Designing a minibinder against an aldehyde-activating protein

The target is an aldehyde-activating protein from Polyangia, or possibly one domain of it.

Target sequence: MDHDDTTRDAAATNATRTLHGSCHCGLVRFEVDHDPTAEATGCNCVNCTKVGVAGLIVNPAAFRLVQGEDALGMYTWGASGMRRYFCNHCGVHGFVRGNVAELGGEYVSVSLHSIDGVEITEVKVAHWDGRHDNWQAGPRETPWPILDAEIAVPVEV

Starting binder sequence: GYDFDSDEEFEDFLRNAMRAIFMFQQQGRSGEMADDRREIIRAIKEWRKAKGKKKKALQKKIVEMLKEFFETYFGPDAFERFMRIFRERRRRQ

Predicted complex (target, then binder):
């Protein structure tokens, strides 16, 4: 039973706070309830690489679009049903909505780079190797390569 | 329990389970989840190096660790639901 406030130091204060995010032009604004010191999630998949994104992954109940629903564009791809939302005016992406069919649940991944008022350059990123479907290796502290391992040189004809 | 026909099938199971973990992370428990995730990854690395009886024992251990992880962080029915979908996909290969 951890009800003693005097033992809740910095490590125990991974407390959720309401973080605010926005696009560049100000039309799109959102909130996410998240621990600002928690690591973000990175992936070297093609979509994430081309966007240049790391995500704060939360339950949908922790996310609120405050302003700009009519200014959002949406891009979806592949069989995954992932929906990337961005501001139609300035092009800045803000968040992805997805569904993990195996677990029957939805999630929201909020762009770390769109969060205001947090020192985002100090947030650690856990990097996964989604490009090579190498999920079982788990995350690491540095990005995974985006090119395949050295291939045997083809016989030239 | 949960049986696998080959190392290839078990590897595919691991891939899909860890992908689900990547996609469905819960806030508010991130440190606890990260610790548990690291233990699973360590066990997977040991499984890859192991042979014979030890490899089979590690396989059972990893399945139990993943089941507990899913049930702890994703809900009491999460692992059973995951396994049903995983096996359904394997049948359609």
């Amino acid at each position: 039973m951890d009800h003693d406030d005097t033992t809740r130091d910095a490590a125990a204060t991974n407390a959720t706070r309401t973080l605010h995010g926005s696009c560049h032009c100000g039309l799109v604004r959102f909130e996410v309830d998240h621990d600002p010191t928690a690591e973000a999630t990175g992936c070297n998949c093609v979509n994430c690489t081309k966007v240049g994104v790391a995500g704060l992954i939360v339950n949908p109940a922790a996310f609120r679009l405050v302003q700009g629903e009519d200014a959002l564009g949406m891009y979806t791809w592949g069989a995954s049903g992932m929906r990337r939302y961005f501001c139609n005016h300035c092009g800045v992406h803000g968040f992805v909505r997805g569904n993990v069919a195996e677990l029957g649940g939805e999630y929201v991944s909020v762009s770390l780079h769109s969060i205001d008022g947090v020192e985002i350059t100090e947030v650690k990123v856990a990097h996964w190797d989604g490009r090579h479907d190498n999920w079982q290796a788990g995350p690491r502290e540095t990005p995974w390569p985006i090119l395949d391992a050295e291939i045997a040189v083809p016989v030239e004809v | 329990g949960y049986d696998f026909d080959s190392d290839e099938e078990f590897e595919d199971f691991l891939r899909n389970a860890m992908r689900a973990i990547f996609m469905f992370q819960q806030q508010g428990r991130s440190g606890e989840m990260a610790d548990d995730r690291r233990e699973i990854i360590r066990a997977i690395k040991e499984w890859r190096k192991a042979k014979g009886k030890k490899k089979k024992a590690l396989q059972k251990k990893i399945v139990e660790m993943l089941k507990e992880f899913f049930e702890t962080y994703f809900g009491p029915d999460a692992f059973e639901r995951f396994m049903r979908i995983f096996r359904e996909r394997r049948r359609r290969q």

All structures and binding effects described here are predicted by computation, and none was measured in a laboratory.

1. The first step mutates the binder's methionine 33 to phenylalanine and isoleucine 41 to valine. Both sit in helix 2, where Met33 has no lasting contact with the target and Ile41 rests against target Gly138. The pair is predicted to boost binding and becomes the current lead. Val41 meets target Ala137 instead, while Phe33 stays off the interface, so the contacts offer no clear reason for the gain.

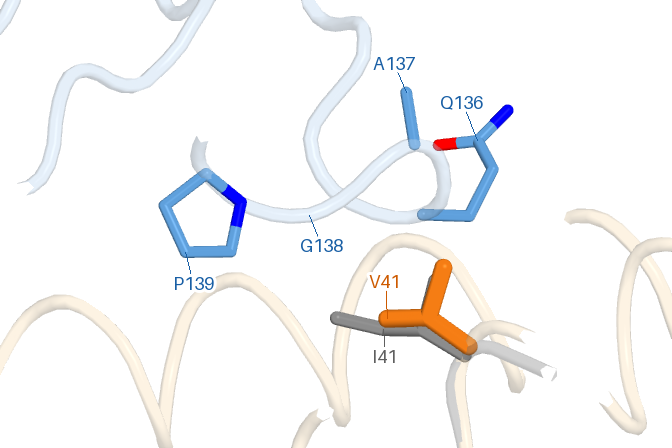
Isoleucine 41 to valine near target Ala137 and Gly138, with the old side chain gray, the new one orange and target residues blue. Only one of the repeated predictions is pictured each time, with dashes for its possible hydrogen bonds; the discussion ignores those that don't recur across predictions.

2. Next come leucine 14 to arginine, serine 30 to threonine and phenylalanine 70 to leucine. Leu14 grazes target Gln136, Ser30 touches target Ala38, and Phe70 lies against target Leu103. The variant ranks far worse and is dropped. It cannot be placed reliably on the target. A charge replacing a hydrophobic residue in helix 1 may be disruptive, but any of the three could be responsible.

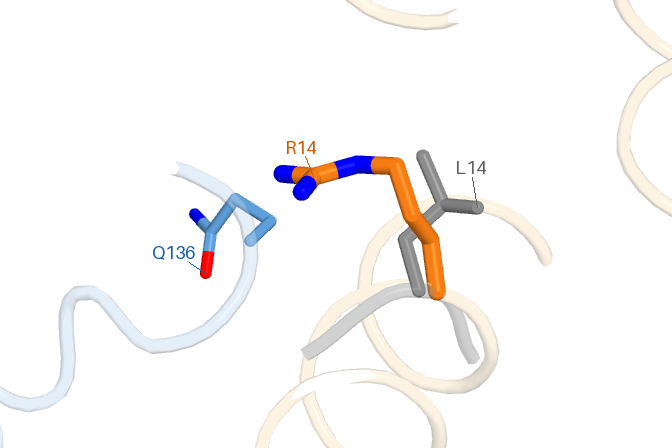
Leucine 14 to arginine near target Gln136, with the variant overlaid on the earlier design's pose.

3. This step changes phenylalanine 22 to methionine, methionine 23 to leucine and glutamine 27 to proline. In helix 1, Phe22 touches target Thr41, Cys43, Trp128 and Trp135, and Met23 touches target Val100 and Tyr107. Gln27, in the following loop, contacts target His34 and the Asp33 backbone. The variant comes out ahead in the prediction and becomes the current lead. Met22 gives up Cys43, Leu23 keeps both partners, and Pro27 only brushes target Thr16. Binder Asn16, Arg19 and Ala20 now reach target Glu102, suggesting that helix 1 sits more snugly, although binder Arg89 loses its salt bridge there.

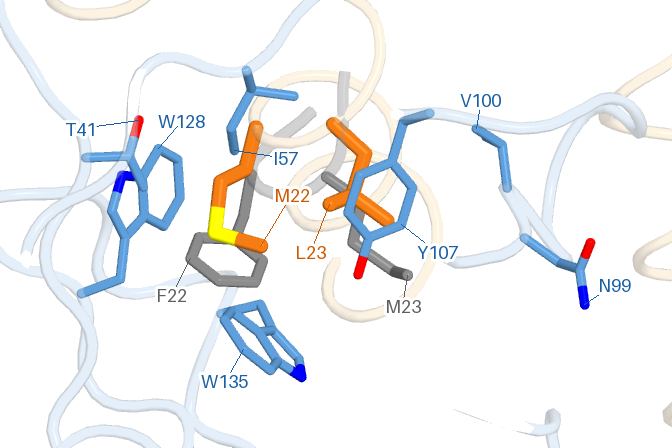
Phenylalanine 22 to methionine and methionine 23 to leucine, with target Thr41, Val100, Tyr107, Trp128 and Trp135.

4. The mutations here are leucine 23 to isoleucine, serine 30 to proline and arginine 37 to lysine. Leu23 sits against target Val100 and Tyr107, and Ser30 is now clear of the target. Arg37, in helix 2, forms a salt bridge with target Glu39 and lies along target Trp128 and Pro139. The set is predicted to diminish binding sharply and is discarded. The binder moves, and although Ile23 keeps its partners, Lys37 only skims Trp128. Lysine preserves the charge but may lack the reach and flat face that suit arginine to this site.

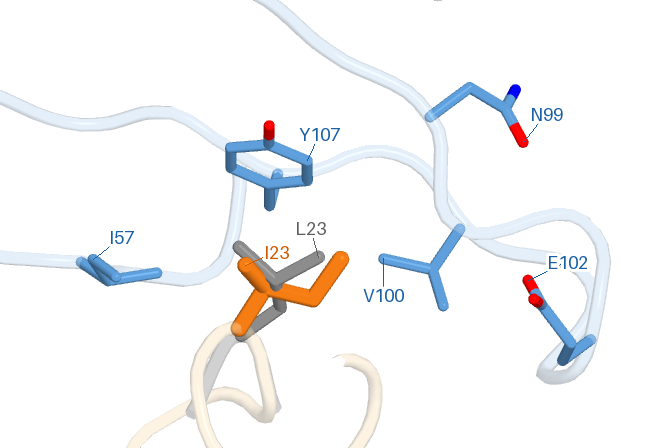
Leucine 23 to isoleucine beside target Val100 and Tyr107.

5. Now we try serine 30 to alanine, glutamate 68 to aspartate and phenylalanine 74 to arginine. Of the old residues, only Phe74 in helix 3 holds a contact, with target Leu103. The ranking is about the same, so the current lead stays. In a shifted pose, Ala30 meets target Ala38 and Arg74 grazes target Asn59 and Leu103. New hydrogen bonds from binder Gln25 and Gln26 may offset the lost salt bridge between binder Arg19 and target Glu102.

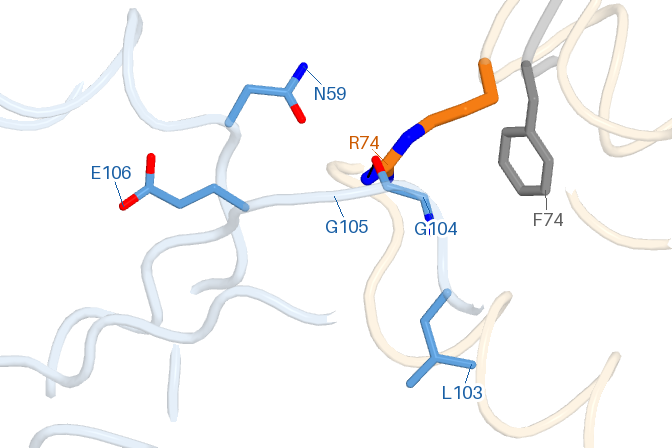
Phenylalanine 74 to arginine near target Asn59 and Leu103.

6. In helix 1, this step takes arginine 15 to serine and methionine 18 to leucine. Arg15 forms a salt bridge with target Asp133 and touches target Trp135 and Gln136, while Met18 nestles against target Trp128, Trp135 and Gln136. Predicted binding is essentially unchanged, and neither mutation is kept. Ser15 hydrogen-bonds to the Asp133 backbone, and Leu18 keeps methionine's partners. The salt bridge seems replaceable, and leucine appears to suit the tryptophans.

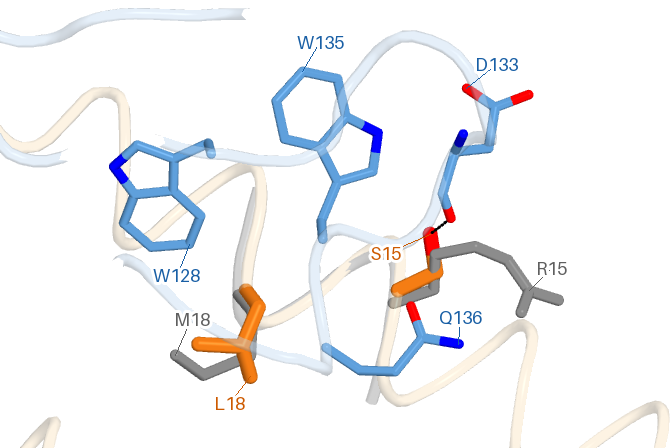
Methionine 18 to leucine and arginine 15 to serine, with target Trp128, Asp133, Trp135 and Gln136.

7. The same positions change again, arginine 15 to alanine and methionine 18 to isoleucine, along with alanine 20 to leucine. Arg15 and Met18 flank target Trp135, and Ala20 touches target Glu102 and Leu103. This combination is computed to be unfavorable and is set aside. Ile18 keeps its contacts, but Ala15 makes only faint ones and Leu20 trades Leu103 for target Val100. The binder shifts and its Arg19 leaves Glu102, perhaps because the larger Leu20 nudges the helix.

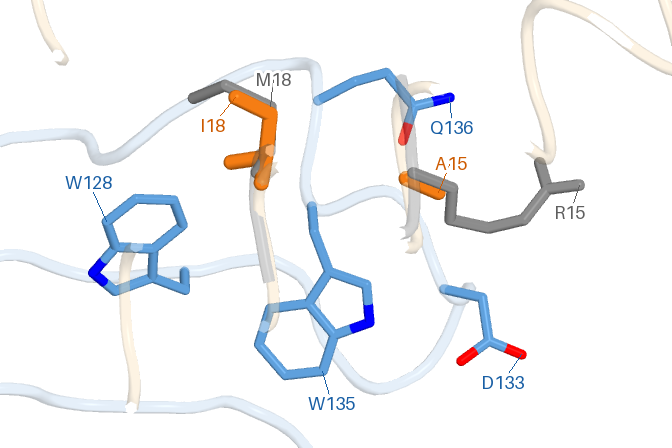
Methionine 18 to isoleucine and arginine 15 to alanine, with target Trp128, Asp133, Trp135 and Gln136.

8. Next are arginine 15 to glutamate, arginine 19 to asparagine and valine 41 to phenylalanine. The arginines pair with target Asp133 and Glu102, respectively, and Val41 touches target Ala137. The variant comes out far behind in the prediction and is rejected. No trustworthy pose emerges. Removing both positive charges and putting a negative one near Asp133 is a plausible cause, though Phe41 could also crowd the interface.

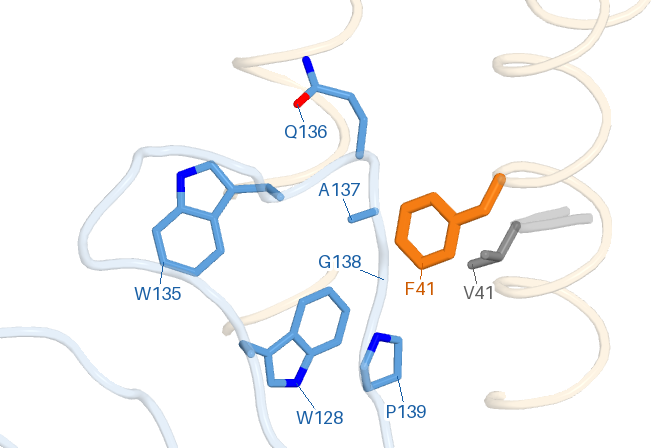
Valine 41 to phenylalanine near target Gln136, Ala137, Gly138 and Pro139.

9. This step pairs arginine 19 to lysine with methionine 22 to arginine. Both old residues touch target Trp135, with Arg19 also bridging to target Glu102 and Met22 reaching target Thr41 and Trp128. The design ranks worse, leaving the current lead in place. Lys19 loses Glu102, and Arg22 loses Thr41. Lysine may be too short for that bridge, and a charge may sit poorly in the largely hydrophobic site around position 22.

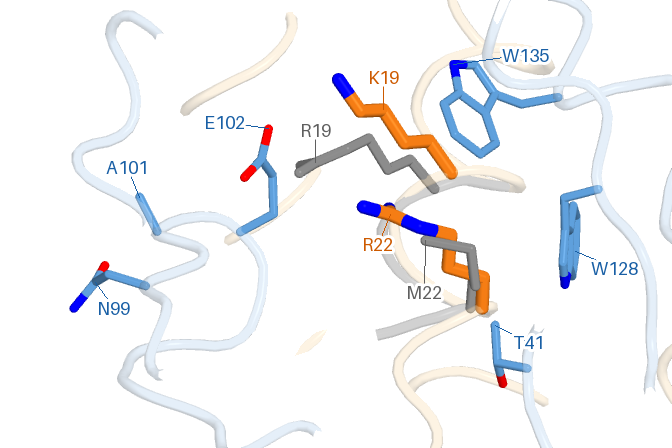
Methionine 22 to arginine and arginine 19 to lysine, with target Thr41, Glu102, Trp128 and Trp135.

10. Here we change phenylalanine 13 to methionine, phenylalanine 24 to methionine and phenylalanine 86 to tyrosine. None of these phenylalanines contacts the target consistently. The prediction comes out about even, and the mutations are left behind. Met24 reaches target Val100 and Gly105, and Tyr86 brushes target Glu102, but binder Arg19 lets go of Glu102. Gains and losses may simply cancel.

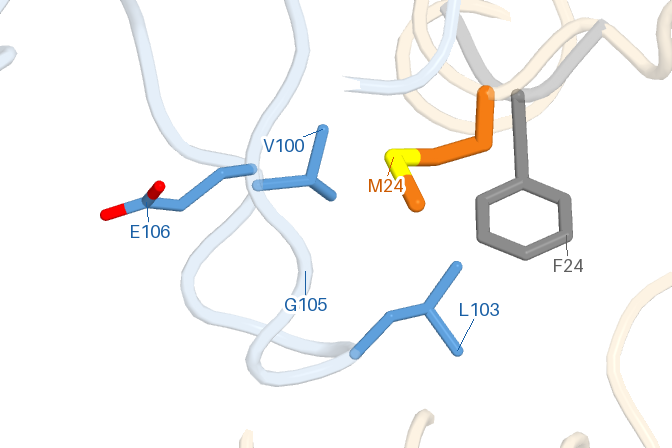
Phenylalanine 24 to methionine near target Val100, Leu103 and Gly105.

11. The next trio is methionine 18 to glutamine, leucine 23 to valine and phenylalanine 82 to histidine. Met18 lies against the target's tryptophans, Leu23 against target Val100 and Tyr107, and Phe82 in helix 4 against target Glu102. Together they are computed to be strongly unfavorable and are dropped. The binder's placement becomes uncertain. Each mutation makes a hydrophobic contact residue smaller or more polar, so the damage may be shared.

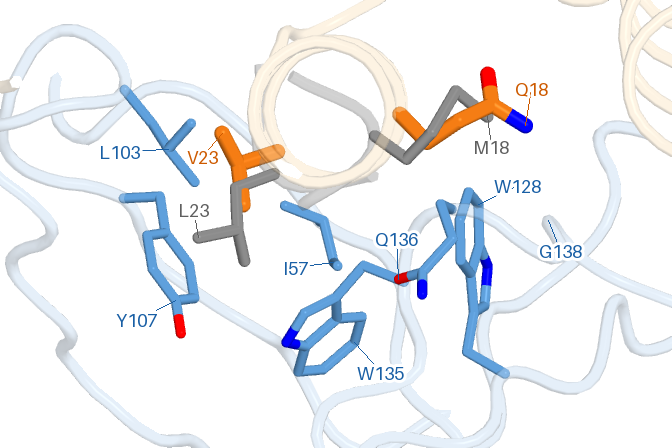
Methionine 18 to glutamine and leucine 23 to valine, with target Tyr107, Trp128, Trp135 and Gln136.

12. This step mutates arginine 15 to proline and isoleucine 85 to phenylalanine. Arg15 pairs with target Asp133, and Ile85 in helix 4 touches target Glu102 and Leu103. The two are predicted to diminish binding and are not retained. Pro15 keeps target Trp135 and Gln136 but loses Asp133, while Phe85 exchanges Leu103 for target Ala101. Proline may distort helix 1, which would fit the loss of binder Glu11's hydrogen bond to Gln136.

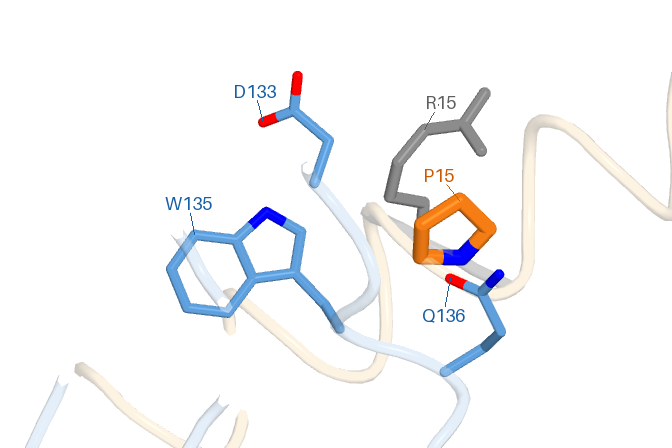
Arginine 15 to proline beside target Asp133, Trp135 and Gln136.

13. Now come methionine 18 to glutamate, proline 27 to lysine and arginine 37 to serine. Met18 and Arg37 both touch target Trp128, Arg37 also pairs with target Glu39, and Pro27 grazes target Thr16. The result ranks much worse and is discarded. With no dependable pose to inspect, the likely suspects are the charge introduced beside the tryptophans and the removal of arginine's long side chain.

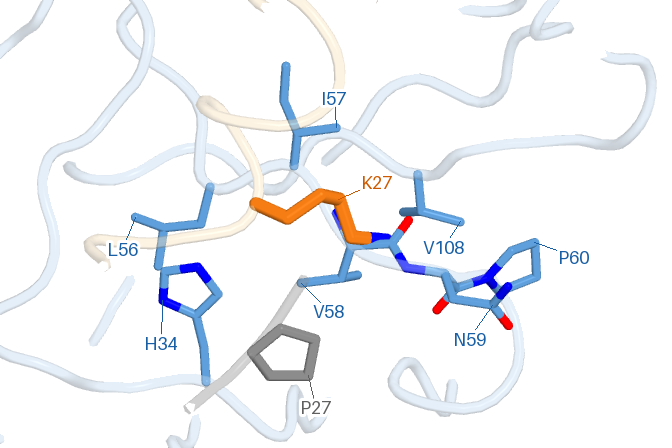
Proline 27 to lysine near target His34, Val58 and Asn59, with the variant overlaid on the earlier design's pose.

14. The mutations in this step are arginine 19 to tyrosine, leucine 23 to phenylalanine and alanine 78 to glycine. Arg19 spans target Glu102 and Trp135, Leu23 meets target Val100 and Tyr107, and Ala78 skims target Leu103. The variant comes out behind in the prediction, so the current lead holds. Phe23 keeps leucine's partners, but Tyr19 retains only Trp135 and Gly78 leaves the interface. Losing the charge pair may contribute, as may a helix 4 loosened by glycine.

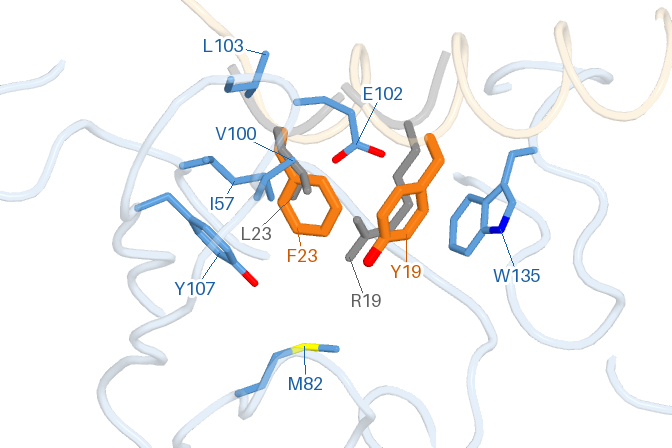
Leucine 23 to phenylalanine and arginine 19 to tyrosine, with target Val100, Glu102, Tyr107 and Trp135.

15. We next combine arginine 15 to phenylalanine, methionine 18 to asparagine and phenylalanine 82 to isoleucine. The first two old residues touch target Trp135 and Gln136, and Phe82 rests on target Glu102. Predicted binding falls steeply, and the set is rejected. The complex cannot be modelled with confidence. As in steps 11 and 13, position 18 has turned polar, which suggests that it needs a hydrophobic side chain, though it never changes alone.

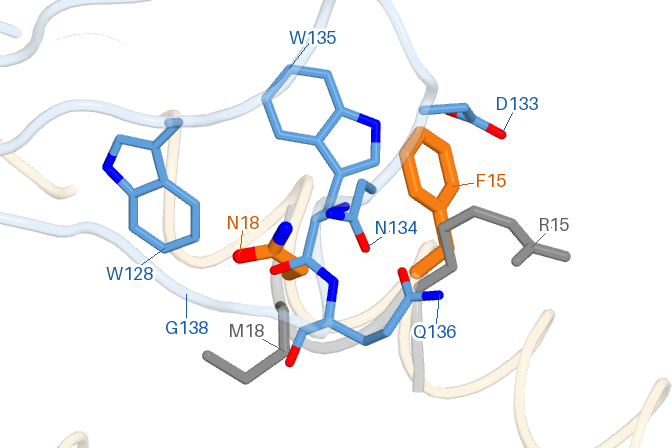
Arginine 15 to phenylalanine and methionine 18 to asparagine near target Trp128, Asp133 and Trp135, overlaid on the earlier design's pose.

16. This step tries phenylalanine 24 to tyrosine, serine 30 to histidine and isoleucine 85 to tyrosine. Phe24 and Ser30 have no stable target partner, while Ile85 touches target Glu102 and Leu103. The design ranks level with the current lead and does not replace it. Tyr24 brushes target Ile57, His30 meets target Ala38, and Tyr85 lies against target Ala101 and Glu102. These positions seem to accommodate polar rings without a net benefit.

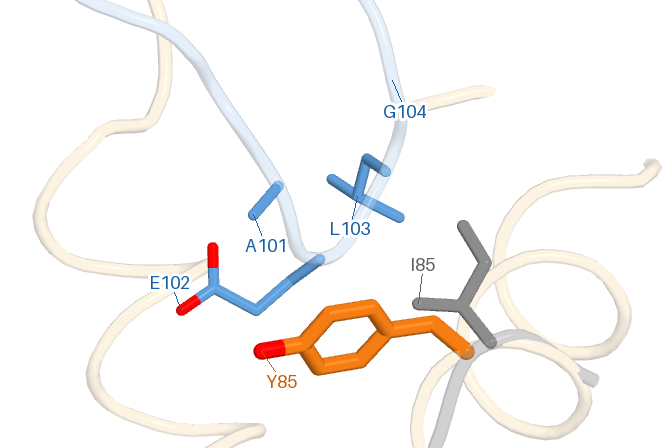
Isoleucine 85 to tyrosine beside target Ala101, Glu102 and Leu103.

17. Here the mutations are alanine 20 to valine, arginine 48 to glutamine and phenylalanine 74 to arginine. Ala20 touches target Glu102 and Leu103, Arg48 in helix 2 grazes target Gln136, and Phe74 leans on Leu103. The combination is computed to be favorable and becomes the current lead. Val20 and Gln48 keep the old contacts. Arg74 stays against Leu103 and hydrogen-bonds to its backbone and to target Asn59, which binder Gln25 now bonds to as well. This network may explain the gain, but Arg74 made only glancing contacts in step 5, so its value seems to depend on the accompanying mutations.

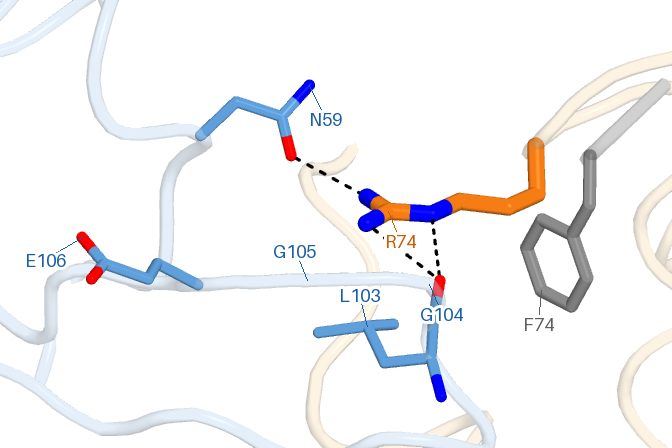
Phenylalanine 74 to arginine with target Asn59, Leu103 and Gly104.

18. This step changes arginine 29 to glutamine, phenylalanine 82 to methionine and arginine 89 to lysine. Arg29, in a loop, touches target Ala11 and Ala12. In helix 4, Phe82 rests on target Glu102 and Arg89 again forms a salt bridge with it. Predicted binding holds steady, and the current lead remains. Gln29 only skims Ala11, but Met82 and Lys89 preserve the Glu102 contacts, which probably explains the tolerance.

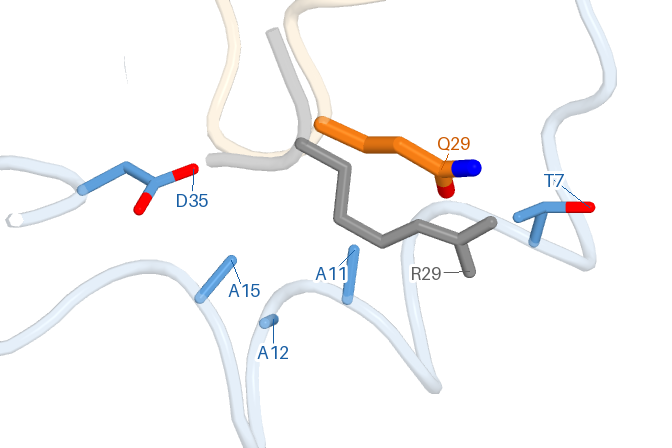
Arginine 29 to glutamine near target Ala11 and Ala12.

The best design overall is the one from step 17. It carries the mutations of steps 1, 3 and 17, ranks far better than the start, and has a confidently predicted interface.

Final binder sequence: GYDFDSDEEFEDFLRNAMRVIMLFQQPGRSGEFADDRREIVRAIKEWQKAKGKKKKALQKKIVEMLKEFFETYRGPDAFERFMRIFRERRRRQ

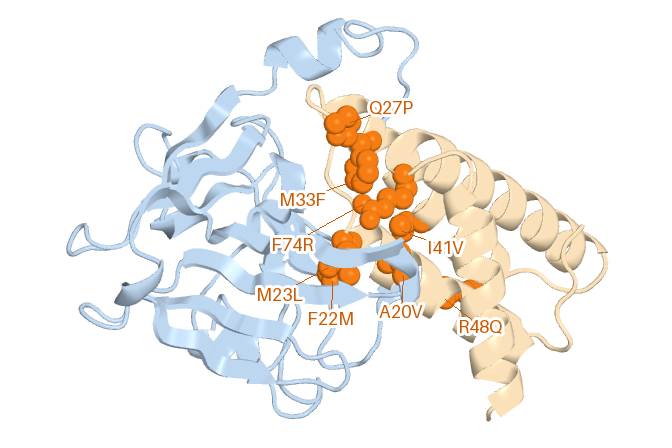
The final complex, with the target pale blue, the binder pale orange and side chains that differ from the start shown as orange spheres.

What does this target want from a binder? Because the mutations came in groups, the lessons for single positions are inferences. The predictions favor a hydrophobic face on helix 1: methionine or leucine at 18 and methionine at 22 against target Trp128 and Trp135, leucine at 23 against target Val100 and Tyr107, and a modest side chain such as valine at 20 beside target Leu103.

Around that face, they favor arginines that combine polar bonds with close packing. Binder Arg19 spans target Glu102 and Trp135, Arg37 spans target Glu39 and Trp128, and Arg74, in the right setting, joins Gln25 in bonding to target Asn59. Helix 4 covers Glu102 through positions 82, 85 and 89, where some substitution is tolerated. Position 15 accepts arginine or serine, each able to bond with target Asp133.

The predictions argue against polar or charged residues at 18 and 22, isoleucine, valine or phenylalanine at 23, and proline or glutamate at 15. They also favor keeping Arg19 and Arg37, since every variant that replaces either, even with lysine, ranks worse.